# Side-chain swaps in an antibody against a Ruminiclostridium acyl carrier-related protein

The target was the peptide maturation system acyl carrier-related protein from Ruminiclostridium.

Target sequence: MEREEVVKKLINMFNDMFNKKIDNTMSDEHYFSNKLGISPRELVYYFLEVETQYGVRIPEKCIADGSFCTINKTADILLSLN

Starting Fv, with heavy (HC) and light (LC) chains each numbered sequentially: VH: QVQLKQSGPGLVAPSQSLSITCTVSGFSLTRYGVSWVRQPPGKGLEWLGVIYAFGATDYNSALKSRLTISKDNSKSQVFLKMNSLQSEDTARYYCASSYFLSFQLEYWGQGTSVTVSA VL: DVLMTQSPLSLPVSLGDQASISCRSSQSLLYKDGTNYLEWYLQKPGQSPKLLIYKASNRFSGVPNRFSGSGSGTDFTLKISRVEAEDLGVYYCFQSRYDPDTFGGGTKLEIK

A model of the two together, with the target as the first chain:
Amino acid sequence: MEREEVVKKLINMFNDMFNKKIDNTMSDEHYFSNKLGISPRELVYYFLEVETQYGVRIPEKCIADGSFCTINKTADILLSLN
Amino acid sequence: QVQLKQSGPGLVAPSQSLSITCTVSGFSLTRYGVSWVRQPPGKGLEWLGVIYAFGATDYNSALKSRLTISKDNSKSQVFLKMNSLQSEDTARYYCASSYFLSFQLEYWGQGTSVTVSA
Amino acid sequence: DVLMTQSPLSLPVSLGDQASISCRSSQSLLYKDGTNYLEWYLQKPGQSPKLLIYKASNRFSGVPNRFSGSGSGTDFTLKISRVEAEDLGVYYCFQSRYDPDTFGGGTKLEIK
């Protein structure tokens, strides 16, 4: 599983779900920042979709410590599950 | 043995603040979110907001300016604070928990009856 | 806000009857993942609400199989195949797809 393909897929999912047009230059932006601008509720939906699309369960510890807060960090989590 | 136990004042003067503590046991606040719901006497249920397992909050927009939900994971406590109470805020206030990445309100506290009177 | 309309408001029954409660939402609760974010709660007299059904059709742990949920989109139904005395109280539907989360107005299940 290639990191660049994971990030590309996460960006596509984000744009489709939230009707946005972010790109790879925003992969280090916080989900709640002005640039990404989603709510905590929307982030829950995003992670549920990530679990579905990758066929995985994201460990609670990865979310509880806030380490998931960007697309790049979400990609790190997904790559670590394989 | 999931439990949510609530404490807080029962009678509040108009324009004052309400504070309710929800103490949880049988689960961790790092794995469960907690929502607040109120029920005016003889009426239905109104969702107030949630604090997620990851610490962020969402609020009912109609009440957002007066509402604060916070928690202390190490003490297993979730706090509701509501400012500028009016008679329309008289209700039974419940806390309720949702498992990780879920929205359904699985387990409920006993409720705290709050009366706002002059 | 999503308006949740329940019918009937009051449902008088005899013990052992089948009961059916309707909930209609002003917007579709069906999300892209195929999930309907619709729950049913029972509040017995003097008690806190308790979860019965989540995601439209899944019984929560400990809920008897005489309770079933169905529907999709904007129209949902809770059925009780054989009403028992412990089922009496007020039933609320609840949507969790849109902020703010909203409850229906309730349906009181009571003895004739």

All structures and binding effects here were predicted by computation, not measured in experiments.

## HC Phe54Asp and LC Arg97Phe

HC Phe54, in CDR-H2, lay against target Pro40, Val44, Ile63 and Phe68, while the backbone of LC Arg97, in CDR-L3, hydrogen-bonded to target Tyr45. With both swapped, predicted binding was far weaker, and the starting design remained the parent. The mutant could not be placed reliably on the target. Burying a carboxylate among nonpolar residues was a plausible cause, but neither swap was tested alone.

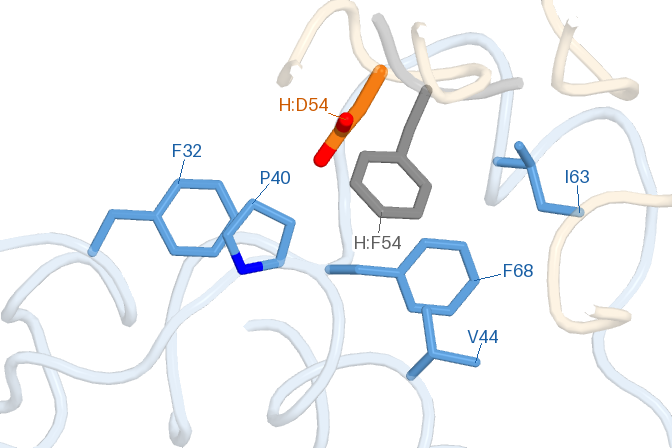
HC Phe54Asp, with the old side chain gray, the new one orange, and target residues including Pro40, Val44 and Ile63 blue. The close-ups each come from a single predicted structure, whose polar contacts are dashed; the text counts only contacts that most of the models share.

## HC Phe100Ile

In CDR-H3, HC Phe100 contacted target Glu60 and Ile63. Predicted affinity increased with isoleucine, and this mutant became the parent. HC Ile100 rested on target Ile63 and Ala64, while HC Tyr99 and HC Leu101 gained contact with Glu60. The smaller hydrophobic side chain probably let the loop settle better against this helical surface.

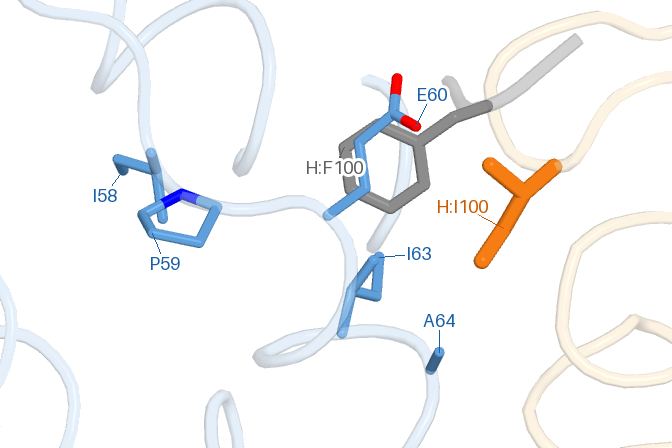
HC Phe100Ile beside target Glu60, Ile63 and Ala64.

## HC Ile100Lys

Lysine next replaced the isoleucine that met target Ile63 and Ala64. The swap was predicted to be severely damaging and was dropped. HC Lys100 formed a salt bridge with target Glu51 instead, and HC Tyr99 lost Glu60. An exposed ion pair was apparently a poor trade for nonpolar packing.

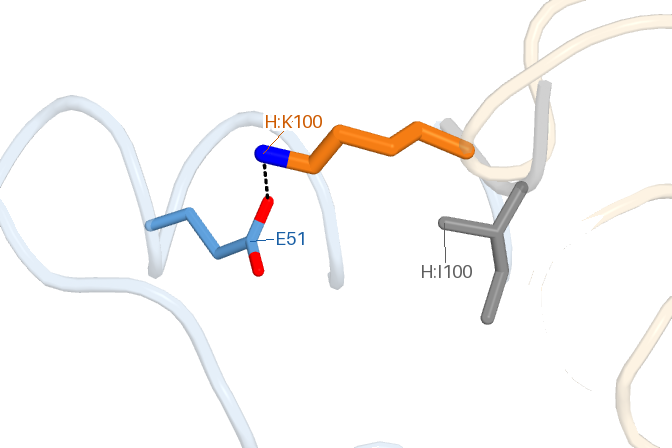
HC Ile100Lys and target Glu51, with the old binder overlaid on the new pose.

## HC Phe103Gly

The ring of HC Phe103, also in CDR-H3, covered target Arg41, Val44 and Tyr45. Removing it was expected to reduce affinity, so phenylalanine stayed. Glycine made no lasting contact, the antibody shifted, and HC Phe54 lost target Pro40 and Ala64. The ring likely helped position the whole Fv.

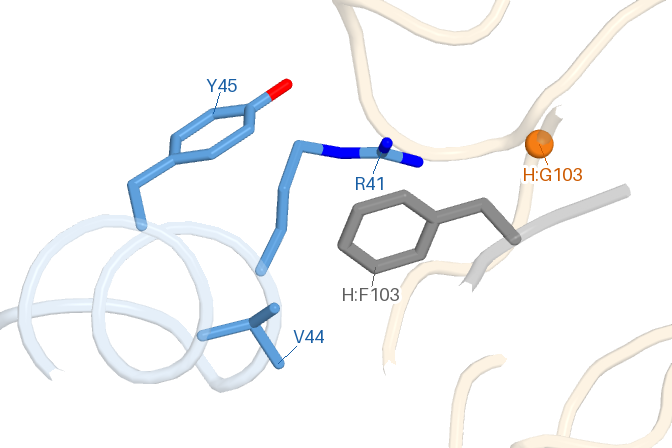
HC Phe103Gly near target Arg41, Val44 and Tyr45.

## HC Tyr99His and HC Phe103Ile

HC Tyr99, in CDR-H3, hydrogen-bonded to and leaned on target Glu60; HC Phe103 covered Arg41, Val44 and Tyr45. Predicted affinity decreased sharply for the pair, which was discarded. HC His99 had no stable partner, HC Ile103 retained only target Tyr45, and the pose moved again. The resemblance to the glycine mutant suggested that losing the phenylalanine mattered, though the effects could not be separated.

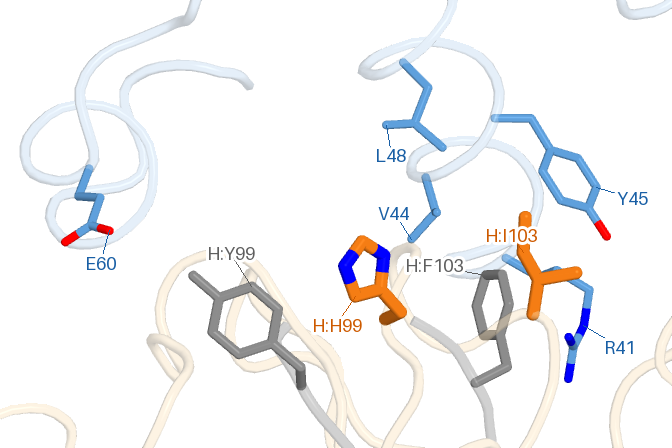
HC Tyr99His and HC Phe103Ile with target Arg41, Val44, Tyr45 and Glu60.

## HC Leu101Met

From CDR-H3, HC Leu101 reached target Val44, Phe47, Leu48, Glu60 and Ile63. Methionine gave much weaker predicted binding, and the parent was kept. Only the Leu48 contact survived, and HC Tyr99 disengaged from target Glu60. Although similarly hydrophobic, the flexible, unbranched chain seemed unable to fill the space as leucine had.

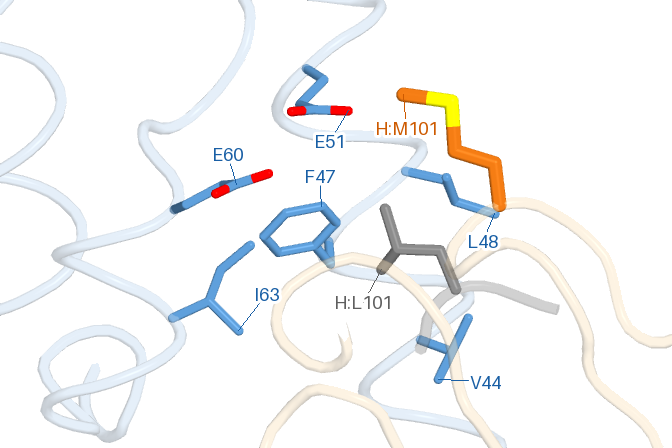
HC Leu101Met among target Val44, Phe47, Leu48 and Ile63.

## LC Tyr98His

LC Tyr98, in CDR-L3, only grazed target Arg41. Histidine was predicted to be advantageous and was carried forward. It was just as peripheral, but neighboring LC Asp99 gained a hydrogen bond to Ser39 in a target loop. The benefit may therefore have been indirect, arising from the shape of CDR-L3.

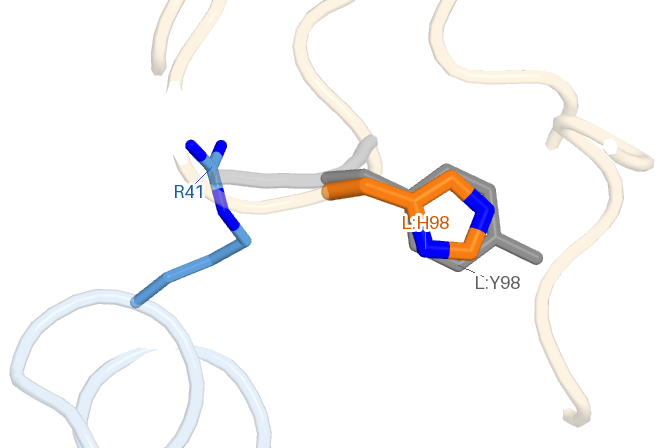
LC Tyr98His beside target Arg41.

## HC Tyr99Asp

This swap removed the tyrosine that packed against and hydrogen-bonded to target Glu60. It was predicted to be tolerated, with essentially no change, and the parent stood. HC Asp99 put a negative charge near target Glu60, but HC Arg31 formed a salt bridge with that glutamate and HC Ile100 leaned on it. These neighbors perhaps offset the repulsion.

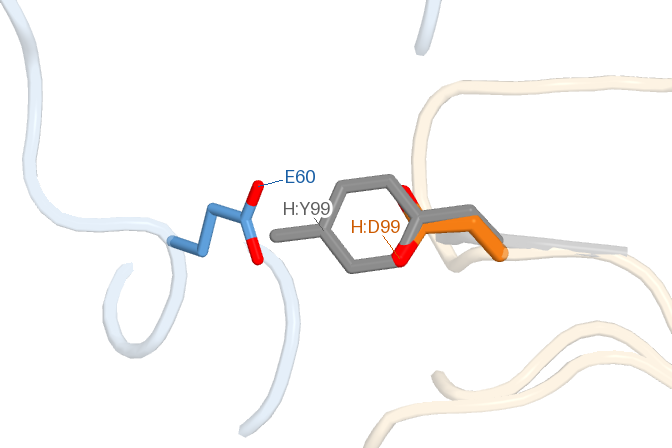
HC Tyr99Asp near target Glu60.

## LC Tyr31Ser

In CDR-L1, LC Tyr31 rested against target Tyr45. Serine was expected to reduce affinity greatly and was not adopted. It made no consistent contact, and across the interface HC Leu101 lost target Val44 and HC Phe54 lost Ala64. The aromatic pairing probably steadied the complex in a way that a small hydroxyl side chain could not.

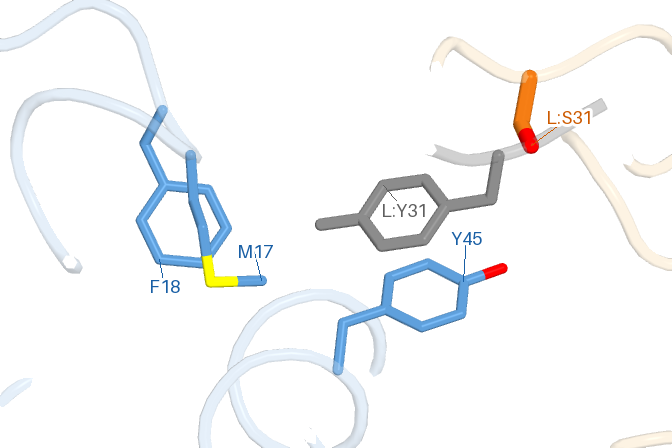
LC Tyr31Ser with target Met17, Phe18 and Tyr45.

## LC Lys32Arg and LC Ser96Asp

LC Lys32, in CDR-L1, touched target Met17, and LC Ser96, in CDR-L3, made a backbone hydrogen bond to target Arg41. Predicted binding was stronger with both swaps, which entered the parent together. LC Arg32 kept Met17 and added salt bridges to target Asp16 and Glu49, while LC Asp96 preserved the backbone bond. Arginine's broad guanidinium group suited this acidic patch, but the gain could be credited only to the pair.

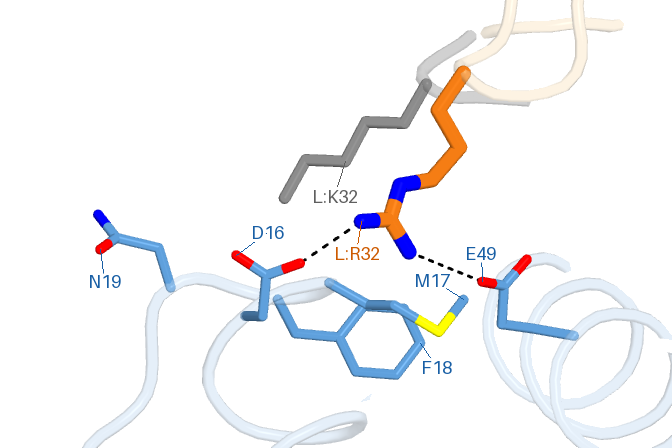
LC Lys32Arg with target Asp16, Met17 and Glu49.

## HC Phe54Ile

By now HC Phe54 nestled among target Phe32, Pro40, Leu43, Val44, Ile63 and Ala64. Predicted affinity decreased steeply with isoleucine, so the ring was retained. HC Ile54 touched only Phe32, and HC Ala56 lost its own contact with that target residue. Hydrophobicity alone seemed insufficient in a pocket this broad.

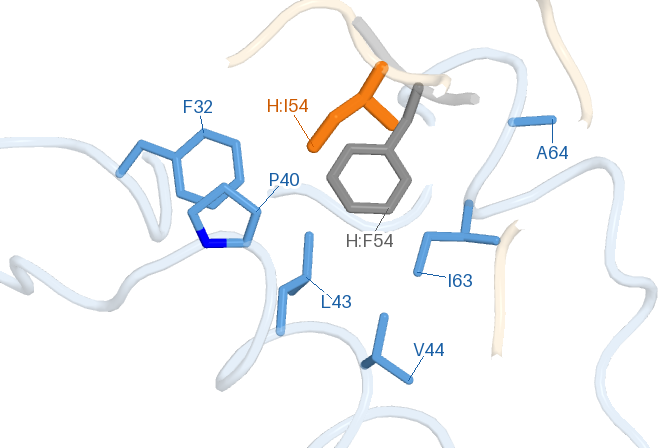
HC Phe54Ile amid target Phe32, Pro40, Leu43, Val44, Ile63 and Ala64.

## HC Thr57Ser and HC Tyr99Phe

HC Thr57, in CDR-H2, brushed target Pro40, and HC Tyr99 both packed against and hydrogen-bonded to target Glu60. Together the swaps were predicted to be damaging, and neither was kept. HC Ser57 remained marginal, while HC Phe99 kept the packing without the hydrogen bond. That loss may have contributed, but the tolerated aspartate had lacked the bond too, leaving the cause unclear.

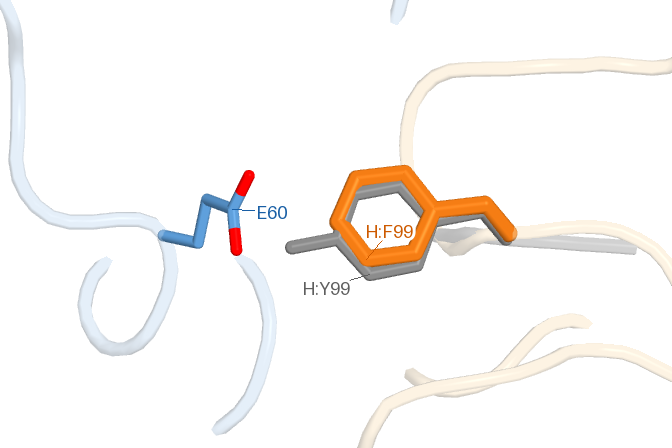
HC Tyr99Phe beside target Glu60.

## HC Leu101Val

In the current parent, HC Leu101 contacted target Phe47, Leu48, Glu60 and Ile63. Shortening it to valine weakened predicted binding, and leucine stayed. HC Val101 held Phe47 and Leu48 but no longer reached Glu60 or Ile63. Taken with the methionine result, this suggested that the site needed both leucine's length and its branching.

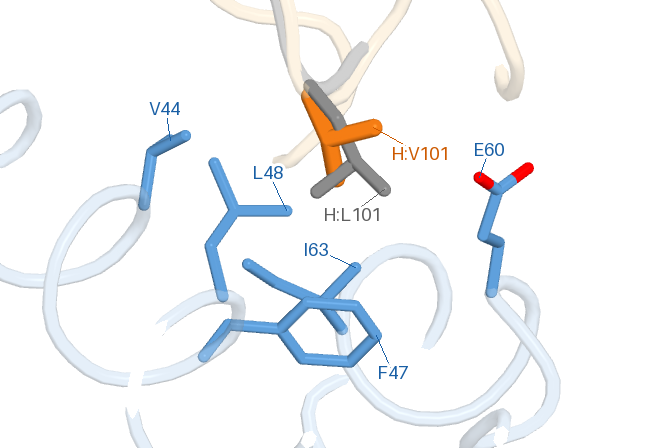
HC Leu101Val with target Phe47, Leu48, Glu60 and Ile63.

## LC His98Gln

LC His98 made only glancing contact with target Arg41. Glutamine was expected to reduce affinity and was set aside. It hardly met Arg41 either, but LC Asp99 lost its hydrogen bond to target Ser39, and LC Arg97 stopped packing against target Tyr45. Again, the position appeared to act through its neighbors.

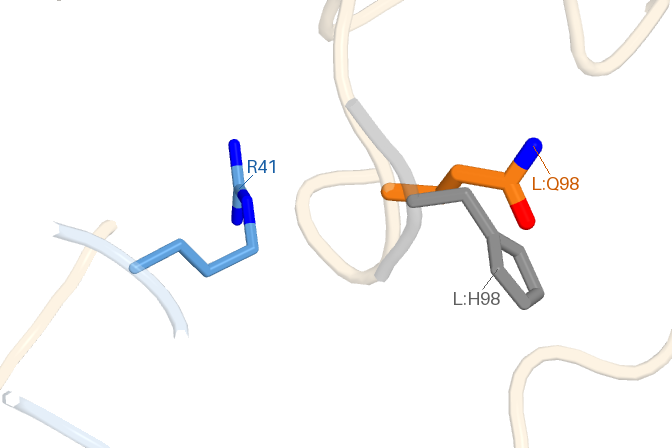
LC His98Gln near target Arg41.

## LC Asp101His

LC Asp101, in CDR-L3, formed a salt bridge with target Arg41. Predicted affinity decreased with histidine, leaving the parent unchanged. LC His101 offered Arg41 a hydrogen bond in place of the ion pair, and the bond from LC Asp99 to target Ser39 disappeared. A negative charge was probably the better match for the arginine.

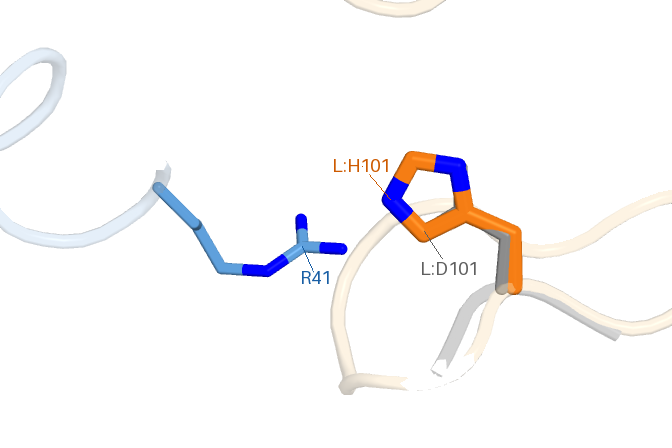
LC Asp101His beside target Arg41.

## The resulting antibody

The best design carried HC Phe100Ile, LC Tyr98His, LC Lys32Arg and LC Ser96Asp. Its interface was modelled with confidence, and its predicted binding was far stronger than that of the starting design.

Final sequence: VH: QVQLKQSGPGLVAPSQSLSITCTVSGFSLTRYGVSWVRQPPGKGLEWLGVIYAFGATDYNSALKSRLTISKDNSKSQVFLKMNSLQSEDTARYYCASSYILSFQLEYWGQGTSVTVSA VL: DVLMTQSPLSLPVSLGDQASISCRSSQSLLYRDGTNYLEWYLQKPGQSPKLLIYKASNRFSGVPNRFSGSGSGTDFTLKISRVEAEDLGVYYCFQDRHDPDTFGGGTKLEIK

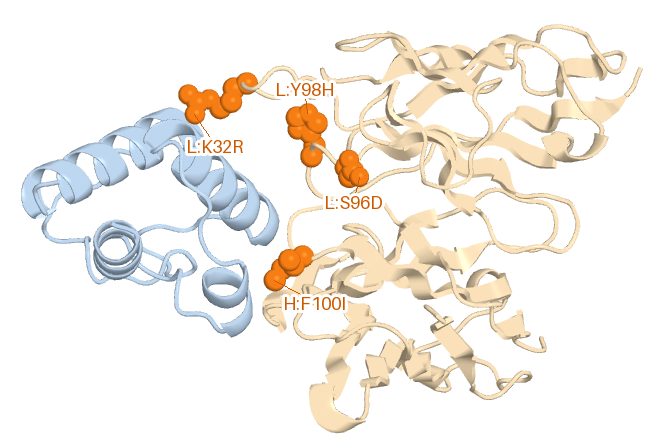
The final complex, with the target pale blue, the binder pale orange and the side chains changed from the start as orange spheres.

## What the predictions favored

The heavy chain supplied a closely fitted nonpolar core. The predictions favored an aromatic ring at HC 54 in the pocket around target Pro40, Val44 and Ile63, isoleucine at HC 100 against Ile63 and Ala64, leucine at HC 101 across Phe47, Leu48 and Ile63, and phenylalanine at HC 103 over Arg41, Val44 and Tyr45. HC 99 was more forgiving, accepting tyrosine or aspartate.

On the light chain, they favored tyrosine at LC 31 against target Tyr45, an acid at LC 101 facing Arg41, and histidine at LC 98, which apparently helped LC Asp99 reach Ser39. Arginine at LC 32, bridging target Asp16 and Glu49, was favored in combination with LC Asp96.

The changes to avoid were adding charge to the nonpolar core, shrinking the aromatic anchors, neutralizing LC Asp101, and assuming that one hydrophobic side chain could stand in for another of different shape.